The binder covers a patch of helices and adjoining loops on its target, a DNA-packaging protein from Paenibacillus (the sequence may be just one domain of it). The surface is partly hydrophobic, with polar and charged side chains mixed in. All structures and binding outcomes here are computed, and none is measured.

Target sequence: MPLEDEVLDLIKQRMGLQEPVLDGLIKSYMDEIRQRILNYTRQQVVPTGLKYTWMNMTLDLLKVREYNRPEVAALLGAEAVEVKIGDTSVKLGASPSFTADVIVTGYAADLRRYRRMGWQG

Starting binder, a 92-residue minibinder: DKEDEEEEQLLELLIEFLKNQKNVSKRVINALFRLLRETLKSQGDPEGAKEIQKMRRKYKKSPDEIKKERKKFVKILEKLLKKVKKRKKKKQ

Structure prediction before any mutation:
């Protein structure tokens, strides 16, 4: 079974999803995270030892970007409620690409173990 | 400049997480605190960096304590956000 299919299955298990309705969306976010893992580790494929790291990073991205979906709300828990604190006029968060970059930073210790050391002049 | 943009985006993310109680992983939240503290130090705001470190310590000790102080933390973060936005306008 390809690693990508394993990660998709794990993500769907954590979300409680059995239907393919969000597979395309999940795969799109998995691809965003894959690109960043490959760039960080300088690998051509995601190492099998990063299976759960890939899953967790993608879940974090889903929580940030798709929190309005009922399927993602299960991941956030029953008390994931928007709290209005005084001034709620914050209109836009950080860019989507910056958010993914912060996620990579959060998992850097896991990714570093698989980083290829290359001496390119 | 590039560091001002990074500071602004880090502040916006952290404010959003505190206001909306998004349950992203502890790894992401700790990364935000770490990056923001380092950025504030490099930008010459050691007092802001101290405030961020205090928030980080409370978060690591008990996530429930950060829930109790959310309004205070958001207020501090919003002041820092206004400060960086003003600095960016002057450089324009």
């Amino acid at each position: 079974m390809p690693l990508e299919d394993e990660v998709l299955d794990l993500i769907k298990q954590r979300m409680g999803l059995q239907e393919p309705v969000l597979d395309g969306l999940i795969k799109s976010y998995m691809d965003e995270i894959r690109q960043r893992i490959l760039n960080y580790t300088r690998q051509q494929v995601v190492p099998t030892g990063l299976k759960y790291t890939w899953m967790n990073m993608t879940l974090d991205l889903l929580k940030v970007r798709e929190y309005n979906r009922p399927e993602v709300a299960a991941l956030l828990g029953a008390e994931a409620v928007e709290v209005k604190i005084g001034d709620t006029s914050v209109k836009l968060g950080a860019s989507p690409s910056f958010t993914a970059d912060v996620i990579v930073t959060g998992y850097a210790a896991d990714l570093r173990r698989y980083r290829r050391m290359g001496w390119q002049g | 400049d590039k560091e001002d943009e990074e500071e602004e985006q880090l502040l916006e993310l952290l404010i959003e997480f505190l206001k909306n109680q998004k349950n992203v992983s502890k790894r992401v939240i700790n990364a935000l605190f770490r990056l923001l503290r380092e950025t504030l130090k490099s930008q010459g705001d050691p007092e802001g960096a101290k405030e961020i470190q205090k928030m980080r310590r409370k978060y690591k000790k008990s996530p429930d304590e950060i829930k109790k102080e959310r309004k205070k933390f958001v207020k501090i973060l919003e002041k820092l956000l206004k400060k960086v936005k003003k600095r960016k306008k002057k450089k324009q």

The binder's first helix lays E6, Q9, L10 and L13 against the target's F98, and F17 against its V64. A loop follows, in which K22, N23 and S25 make hydrogen bonds to the target. The second helix, from R27 to L35, meets the target helix bearing V102, I103, T105, G106, Y107 and D110. Each variant makes one swap in the current lead, which at first is this starting binder.

## Variant 1: R70P

When R70P is modeled, the complex with the target is destabilized. R70, in the binder's fourth helix, only grazes the target's V83, and proline makes no lasting contact. The binder's Q21 also loses V83. Proline can disrupt a helix, but the missing arginine side chain may matter too.

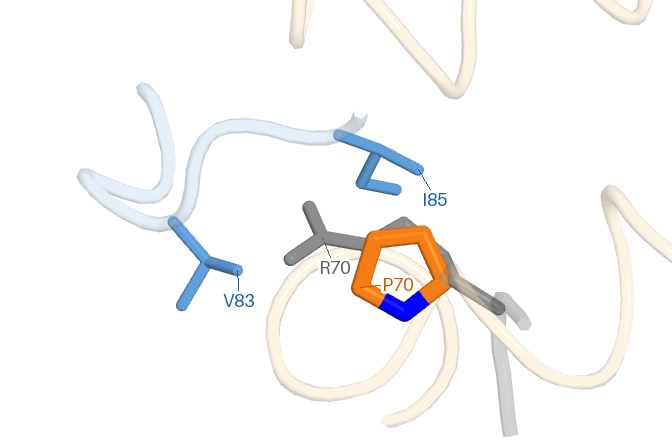
R70P near the target's V83 and I85, with the old side chain in gray, the new one in orange and target residues in blue. Dashes in these pictures mark polar contacts in a single prediction; a bond that most other predictions lack is treated as absent in the text.

## Variant 2: A31F

The A31F variant is thought to leave this binder far less able to bind the target. A31, in the second helix, rests against the target's T105. With phenylalanine there, no reliable bound arrangement emerges. A likely reading is that the helices approach too closely to admit a ring.

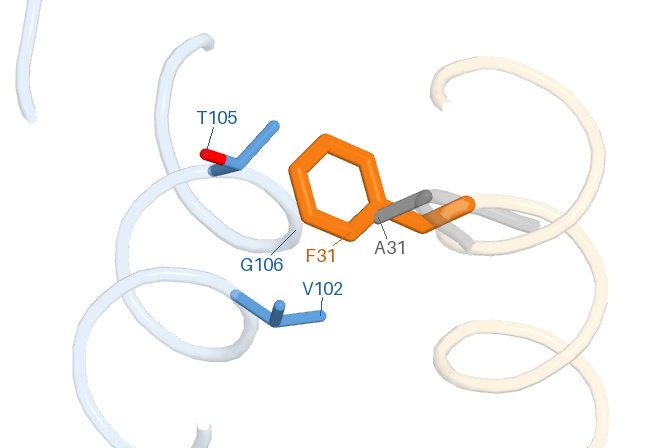
A31F, overlaid on the earlier design's pose, with the target's V102, T105 and G106.

## Variant 3: N20E

Per the model, binding after N20E moves downward from the current lead. At the end of the binder's first helix, asparagine and glutamate alike just brush the target's V83, while the binder's Q21 loses its contact with that valine. A negative charge may be unwelcome here, though the contacts do not establish that.

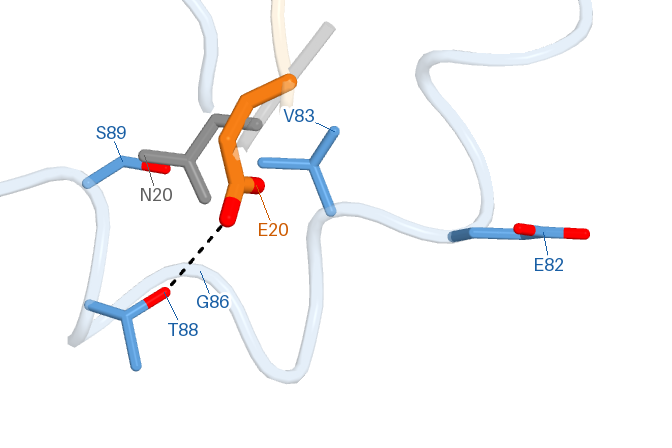
N20E beside the target's E82, V83, G86, T88 and S89.

## Variant 4: K71L

Due to K71L, the predicted interaction is undermined. Neither side chain at this fourth-helix position holds a contact with the target. Yet the binder's E6 leaves the target's F98, K22 leaves Y67, and the backbone of S25 loses its hydrogen bond to D60. The effect appears indirect, perhaps through how the binder's helices settle together.

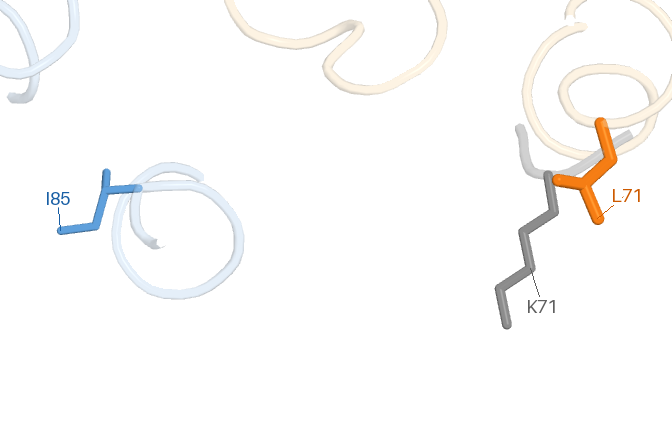
K71L with the target's I85.

## Variant 5: R34T

Next comes R34T, and the result is predicted to be a much looser binder than the current lead. R34, in the second helix, lightly touches the target's T105, and threonine makes no stable contact. The binder's Q21 loses V83, and N23 loses its hydrogen bond to the backbone of the target's L76. Arginine's reach may help, and threonine, which branches close to the backbone, is also less comfortable in a helix.

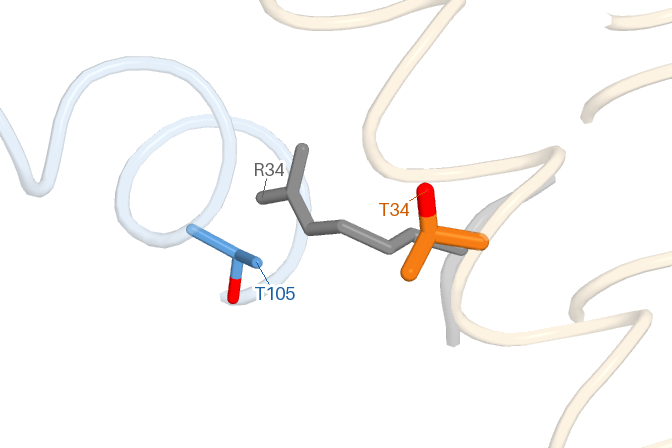
R34T with the target's T105.

## Variant 6: A31V

Modeling A31V gives a greatly destabilized complex. Alanine's fit against the target's T105 gives way to a prediction with no trustworthy placement of the binder. Valine is much smaller than phenylalanine, so the space here seems too tight even for a modest enlargement.

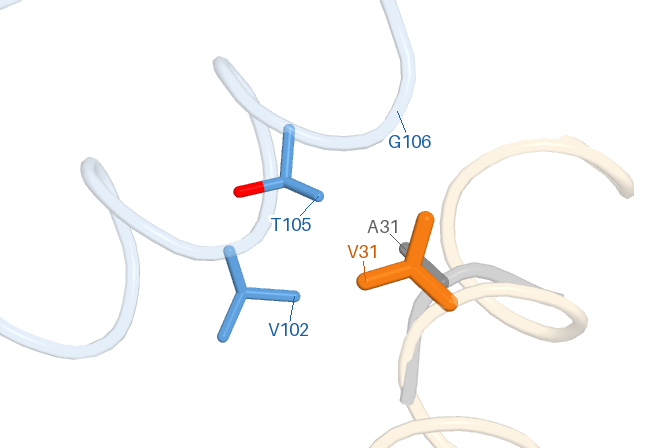
A31V with the target's V102, T105 and G106.

## Variant 7: R70K

R70K is expected to leave the binder less able to bind. Lysine gives up arginine's faint contact with the target's V83. The binder's Q21 also loses V83, and S25 loses its hydrogen bond to the target's Y107. Lysine keeps the charge and suits a helix, so together with R70P this suggests that something particular to arginine helps.

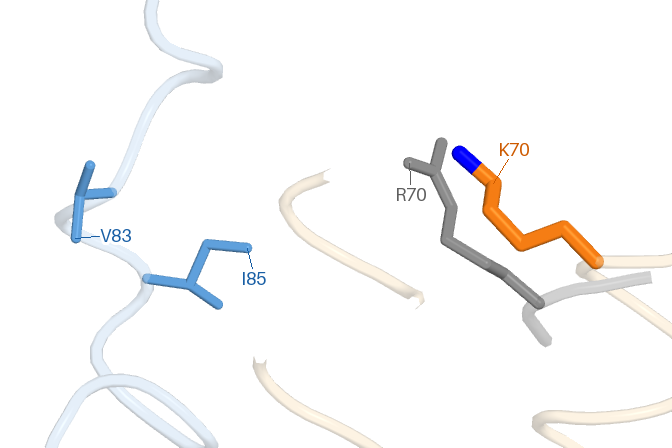
R70K near the target's V83 and I85.

## Variant 8: V28N

After V28N, modeled binding drops steeply. V28, early in the second helix, nestles against the target's D60 and I103, whereas the asparagine variant finds no convincing way to dock. Asparagine is similar in size but polar, and burying its amide without suitable hydrogen-bond partners would be costly.

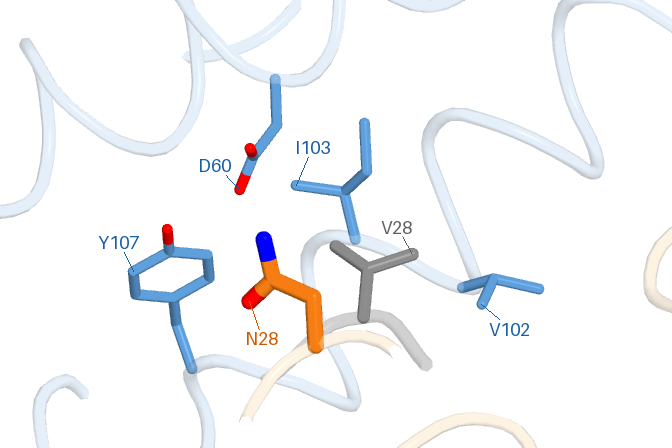
V28N, superimposed on the earlier design's pose, with the target's D60, V102, I103 and Y107.

## Variant 9: F17W

With F17W, the computed interaction is weakened. F17, in the first helix, lies against the target's V64, a contact that the bulkier tryptophan does not keep. The binder's V24 now reaches V64 and N20 touches and hydrogen-bonds to the target's Y67, while Q21 loses V83. These rearrangements apparently do not make up for the phenylalanine's fit.

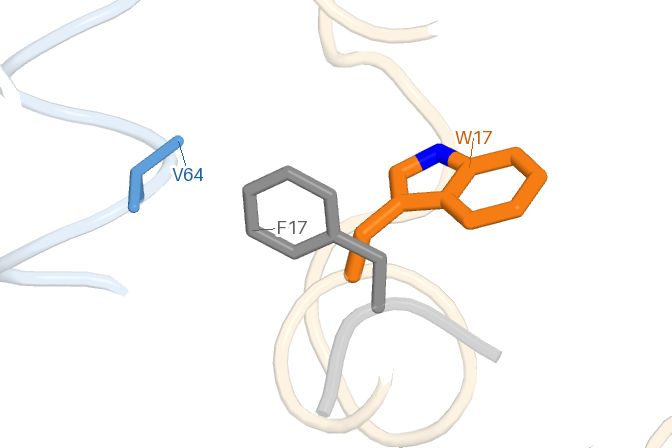
F17W with the target's V64.

## Variant 10: L32V

Under evaluation now is L32V, which yields a binder predicted to be tighter than the current lead. Leucine in the second helix presses against the target's V102, and the shorter valine only skims it. Reduced contact does not itself explain a gain, but a smaller side chain may let neighboring residues sit more comfortably. L32V is carried forward as the current lead.

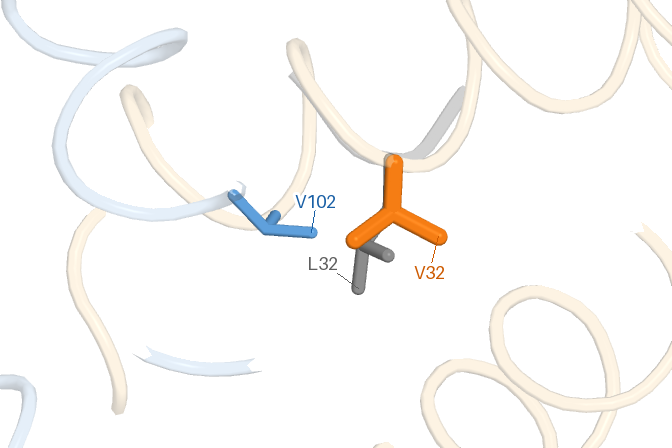
L32V with the target's V102.

## Variant 11: R34L

When R34L is modeled, the complex becomes less stable. Leucine, like threonine before it, drops the light contact with the target's T105. A salt bridge present in the current lead, between the binder's K67 and the target's E79, also disappears. Since leucine suits helices well, the two swaps together point to arginine's length or charge as useful.

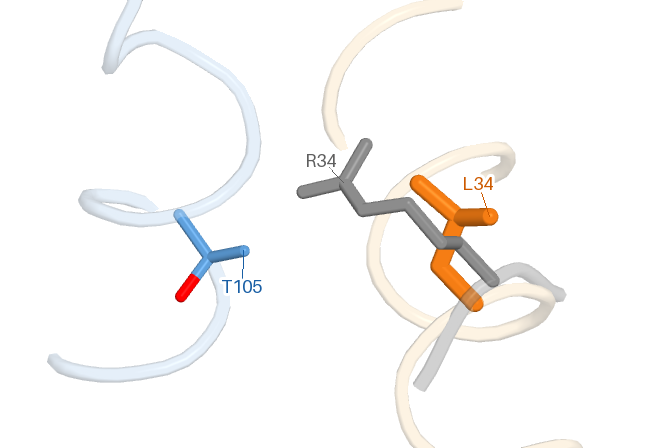
R34L with the target's T105.

## Variant 12: A31N

The A31N variant is thought to be far less able to bind. Where alanine simply rests against the target's T105, asparagine hydrogen-bonds to T105 and the backbone of V102, and touches G106. But the binder shifts: its K22 loses a hydrogen bond to the backbone of the target's V64, and its S25 loses a backbone bond to D60 and a bond to Y107. Every replacement tried here is larger than alanine, which suggests crowding that new hydrogen bonds cannot repay.

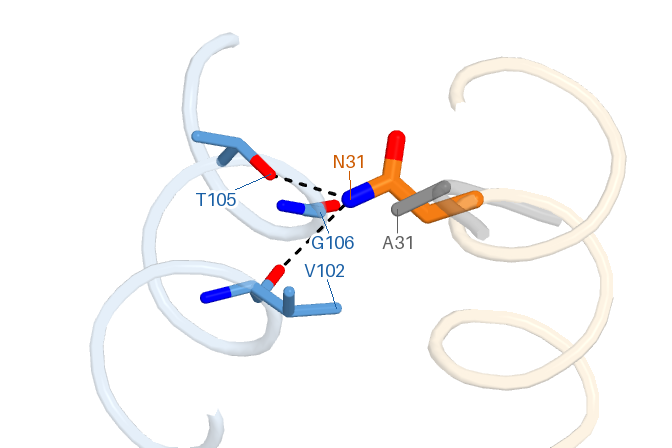
A31N with the target's V102, T105 and G106.

## Variant 13: L13R

Per the model, L13R sends binding sharply downward. In the current lead, this first-helix leucine sits among the target's A94, F98 and V102. With arginine, the model cannot place the binder with any assurance. A long, charged side chain is probably a poor match for such nonpolar surroundings.

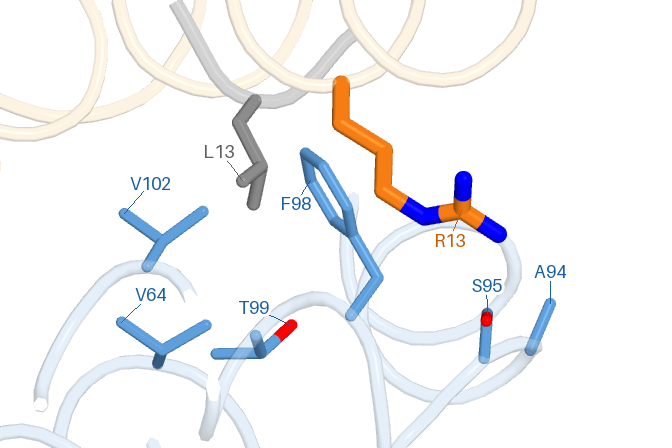
L13R among the target's V64, A94, S95, F98, T99 and V102.

## Variant 14: L10I

Due to L10I, the predicted interaction is severely undermined. Both side chains contact the target's F98 from the first helix. However, the binder's E6 loses F98, and K22 loses both Y67 and its hydrogen bond to the backbone of V64. Isoleucine has leucine's atoms but branches nearer the backbone, which may be enough to alter how the helix sits.

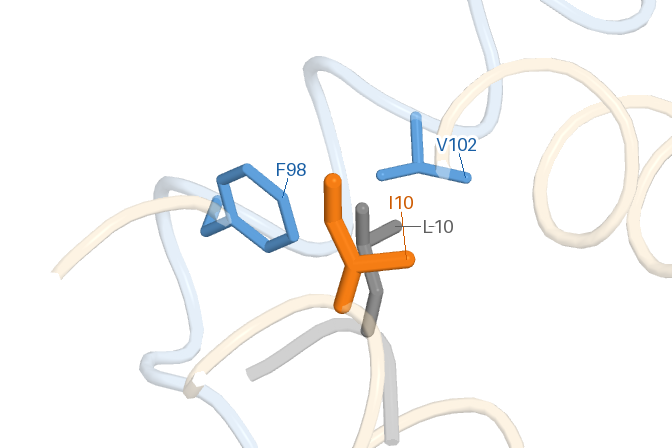
L10I with the target's F98 and V102.

## Variant 15: E12K

The next swap is E12K, and it gives a looser predicted binder than the current lead. In the first helix, glutamate touches the target's G93, and lysine touches both L92 and G93. The binder's V24 gains contact with V64, but its K67 loses the salt bridge to the target's E79. That loss or the charge reversal may outweigh the added contacts.

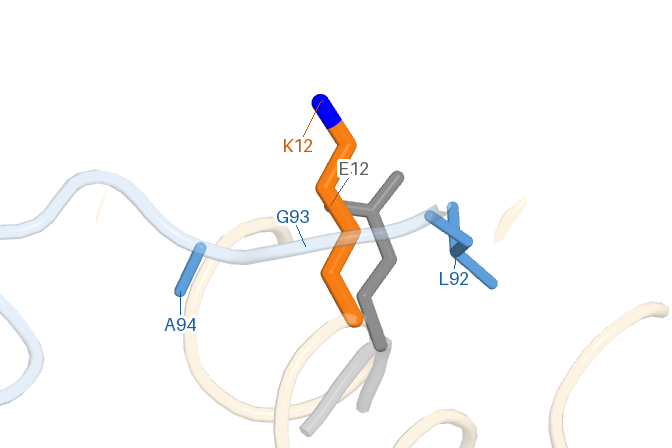
E12K beside the target's L92, G93 and A94.

## Variant 16: N20V

When N20V is modeled, the complex is essentially unaffected. In the current lead N20 has no lasting target contact, whereas valine leans on the target's Y67. Meanwhile the binder's K22 loses Y67 and its hydrogen bond to the backbone of V64, and the backbone of S25 lets go of D60. The gain and losses may cancel, and the current lead keeps N20.

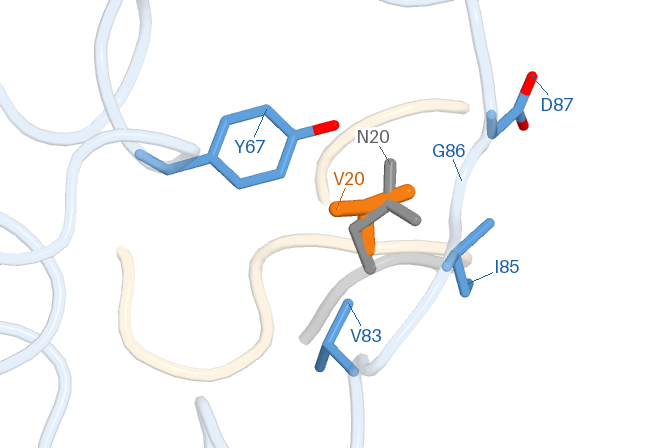
N20V with the target's Y67, V83, I85, G86 and D87.

## Variant 17: R27K

R27K is expected to leave the binder better able to bind. At the start of the second helix, both arginine and lysine lie against the target's G106 and Y107 and form a salt bridge with D110. The unchanged contacts leave the gain unexplained, though lysine's slimmer tip may fit more easily. R27K joins L32V in the current lead.

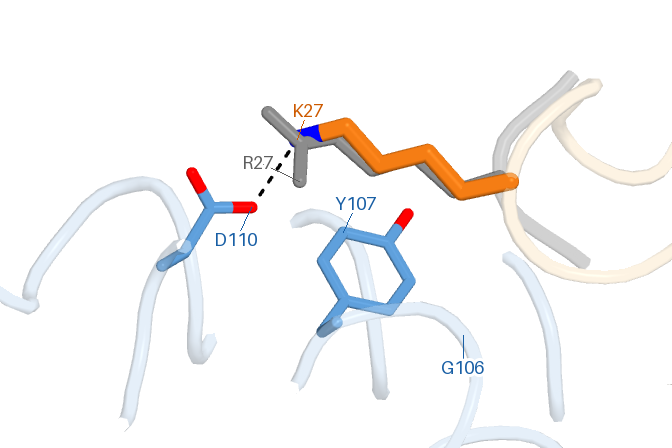
R27K with the target's G106, Y107 and D110.

## Variant 18: K22I

Modeled binding after K22I moves upward from the current lead. Lysine in the binder's loop touches the target's Y67 and hydrogen-bonds to the backbone of V64. Isoleucine gives up that bond and fits against K63, V64 and Y67. The binder's E16 now also touches Y67, and both E16 and N20 hydrogen-bond to it. A nonpolar side chain plausibly suits the valine and tyrosine ring, and it removes a positive charge beside the target's K63. K22I is carried forward.

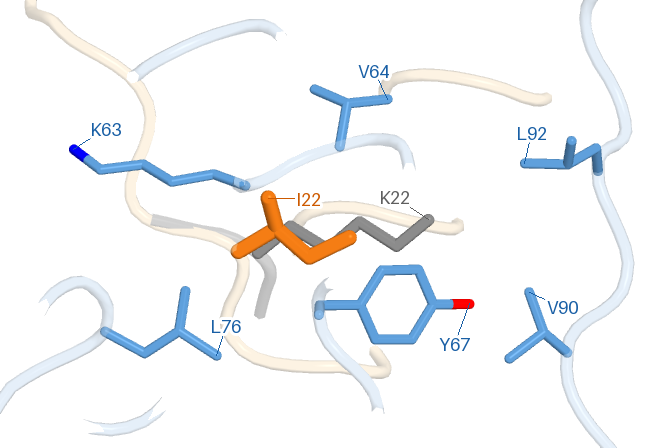
K22I among the target's K63, V64, Y67, L76, V90 and L92.

## The final design

The best design overall carries L32V+R27K+K22I. It is predicted to bind far better than the starting binder, and its interface is modeled with confidence.

Final sequence: DKEDEEEEQLLELLIEFLKNQINVSKKVINAVFRLLRETLKSQGDPEGAKEIQKMRRKYKKSPDEIKKERKKFVKILEKLLKKVKKRKKKKQ

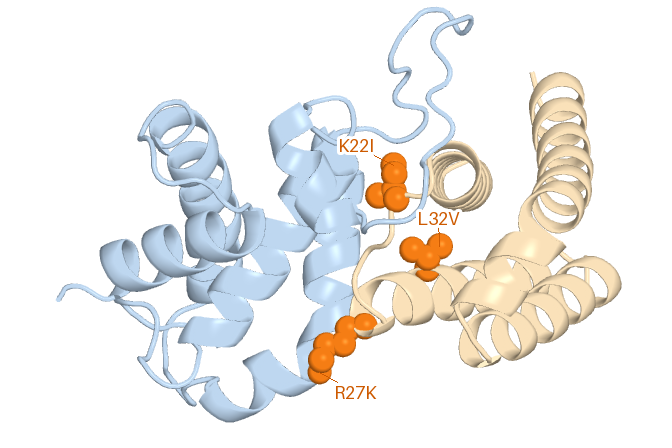
The whole final complex, with the target in pale blue, the binder in pale orange and the side chains that differ from the start as orange spheres.

## What this target wants

Along the binder's first helix, the predictions favor leucines at 10 and 13, facing the target's F98 and A94, and phenylalanine at 17 against V64. In the loop they favor hydrophobic isoleucine at 22, against the target's K63, V64 and Y67. The binder's Q9, N23 and S25 provide hydrogen bonds, with E16 and N20 bonding to Y67, although only N20 of these was varied.

Along the second helix, the predictions favor lysine at 27 to pair with the target's D110, nonpolar valine at 28 against I103, small alanine at 31 against T105, and valine over leucine at 32. They also favor keeping the binder's E12, R34, R70 and K71, despite their slight or absent direct contact.

The changes most strongly disfavored are extra bulk at 31, a charged arginine at 13, polar asparagine at 28, and early branching from isoleucine at 10 or threonine at 34. In these models a new contact helps little if the rest of the interface loosens to make room for it.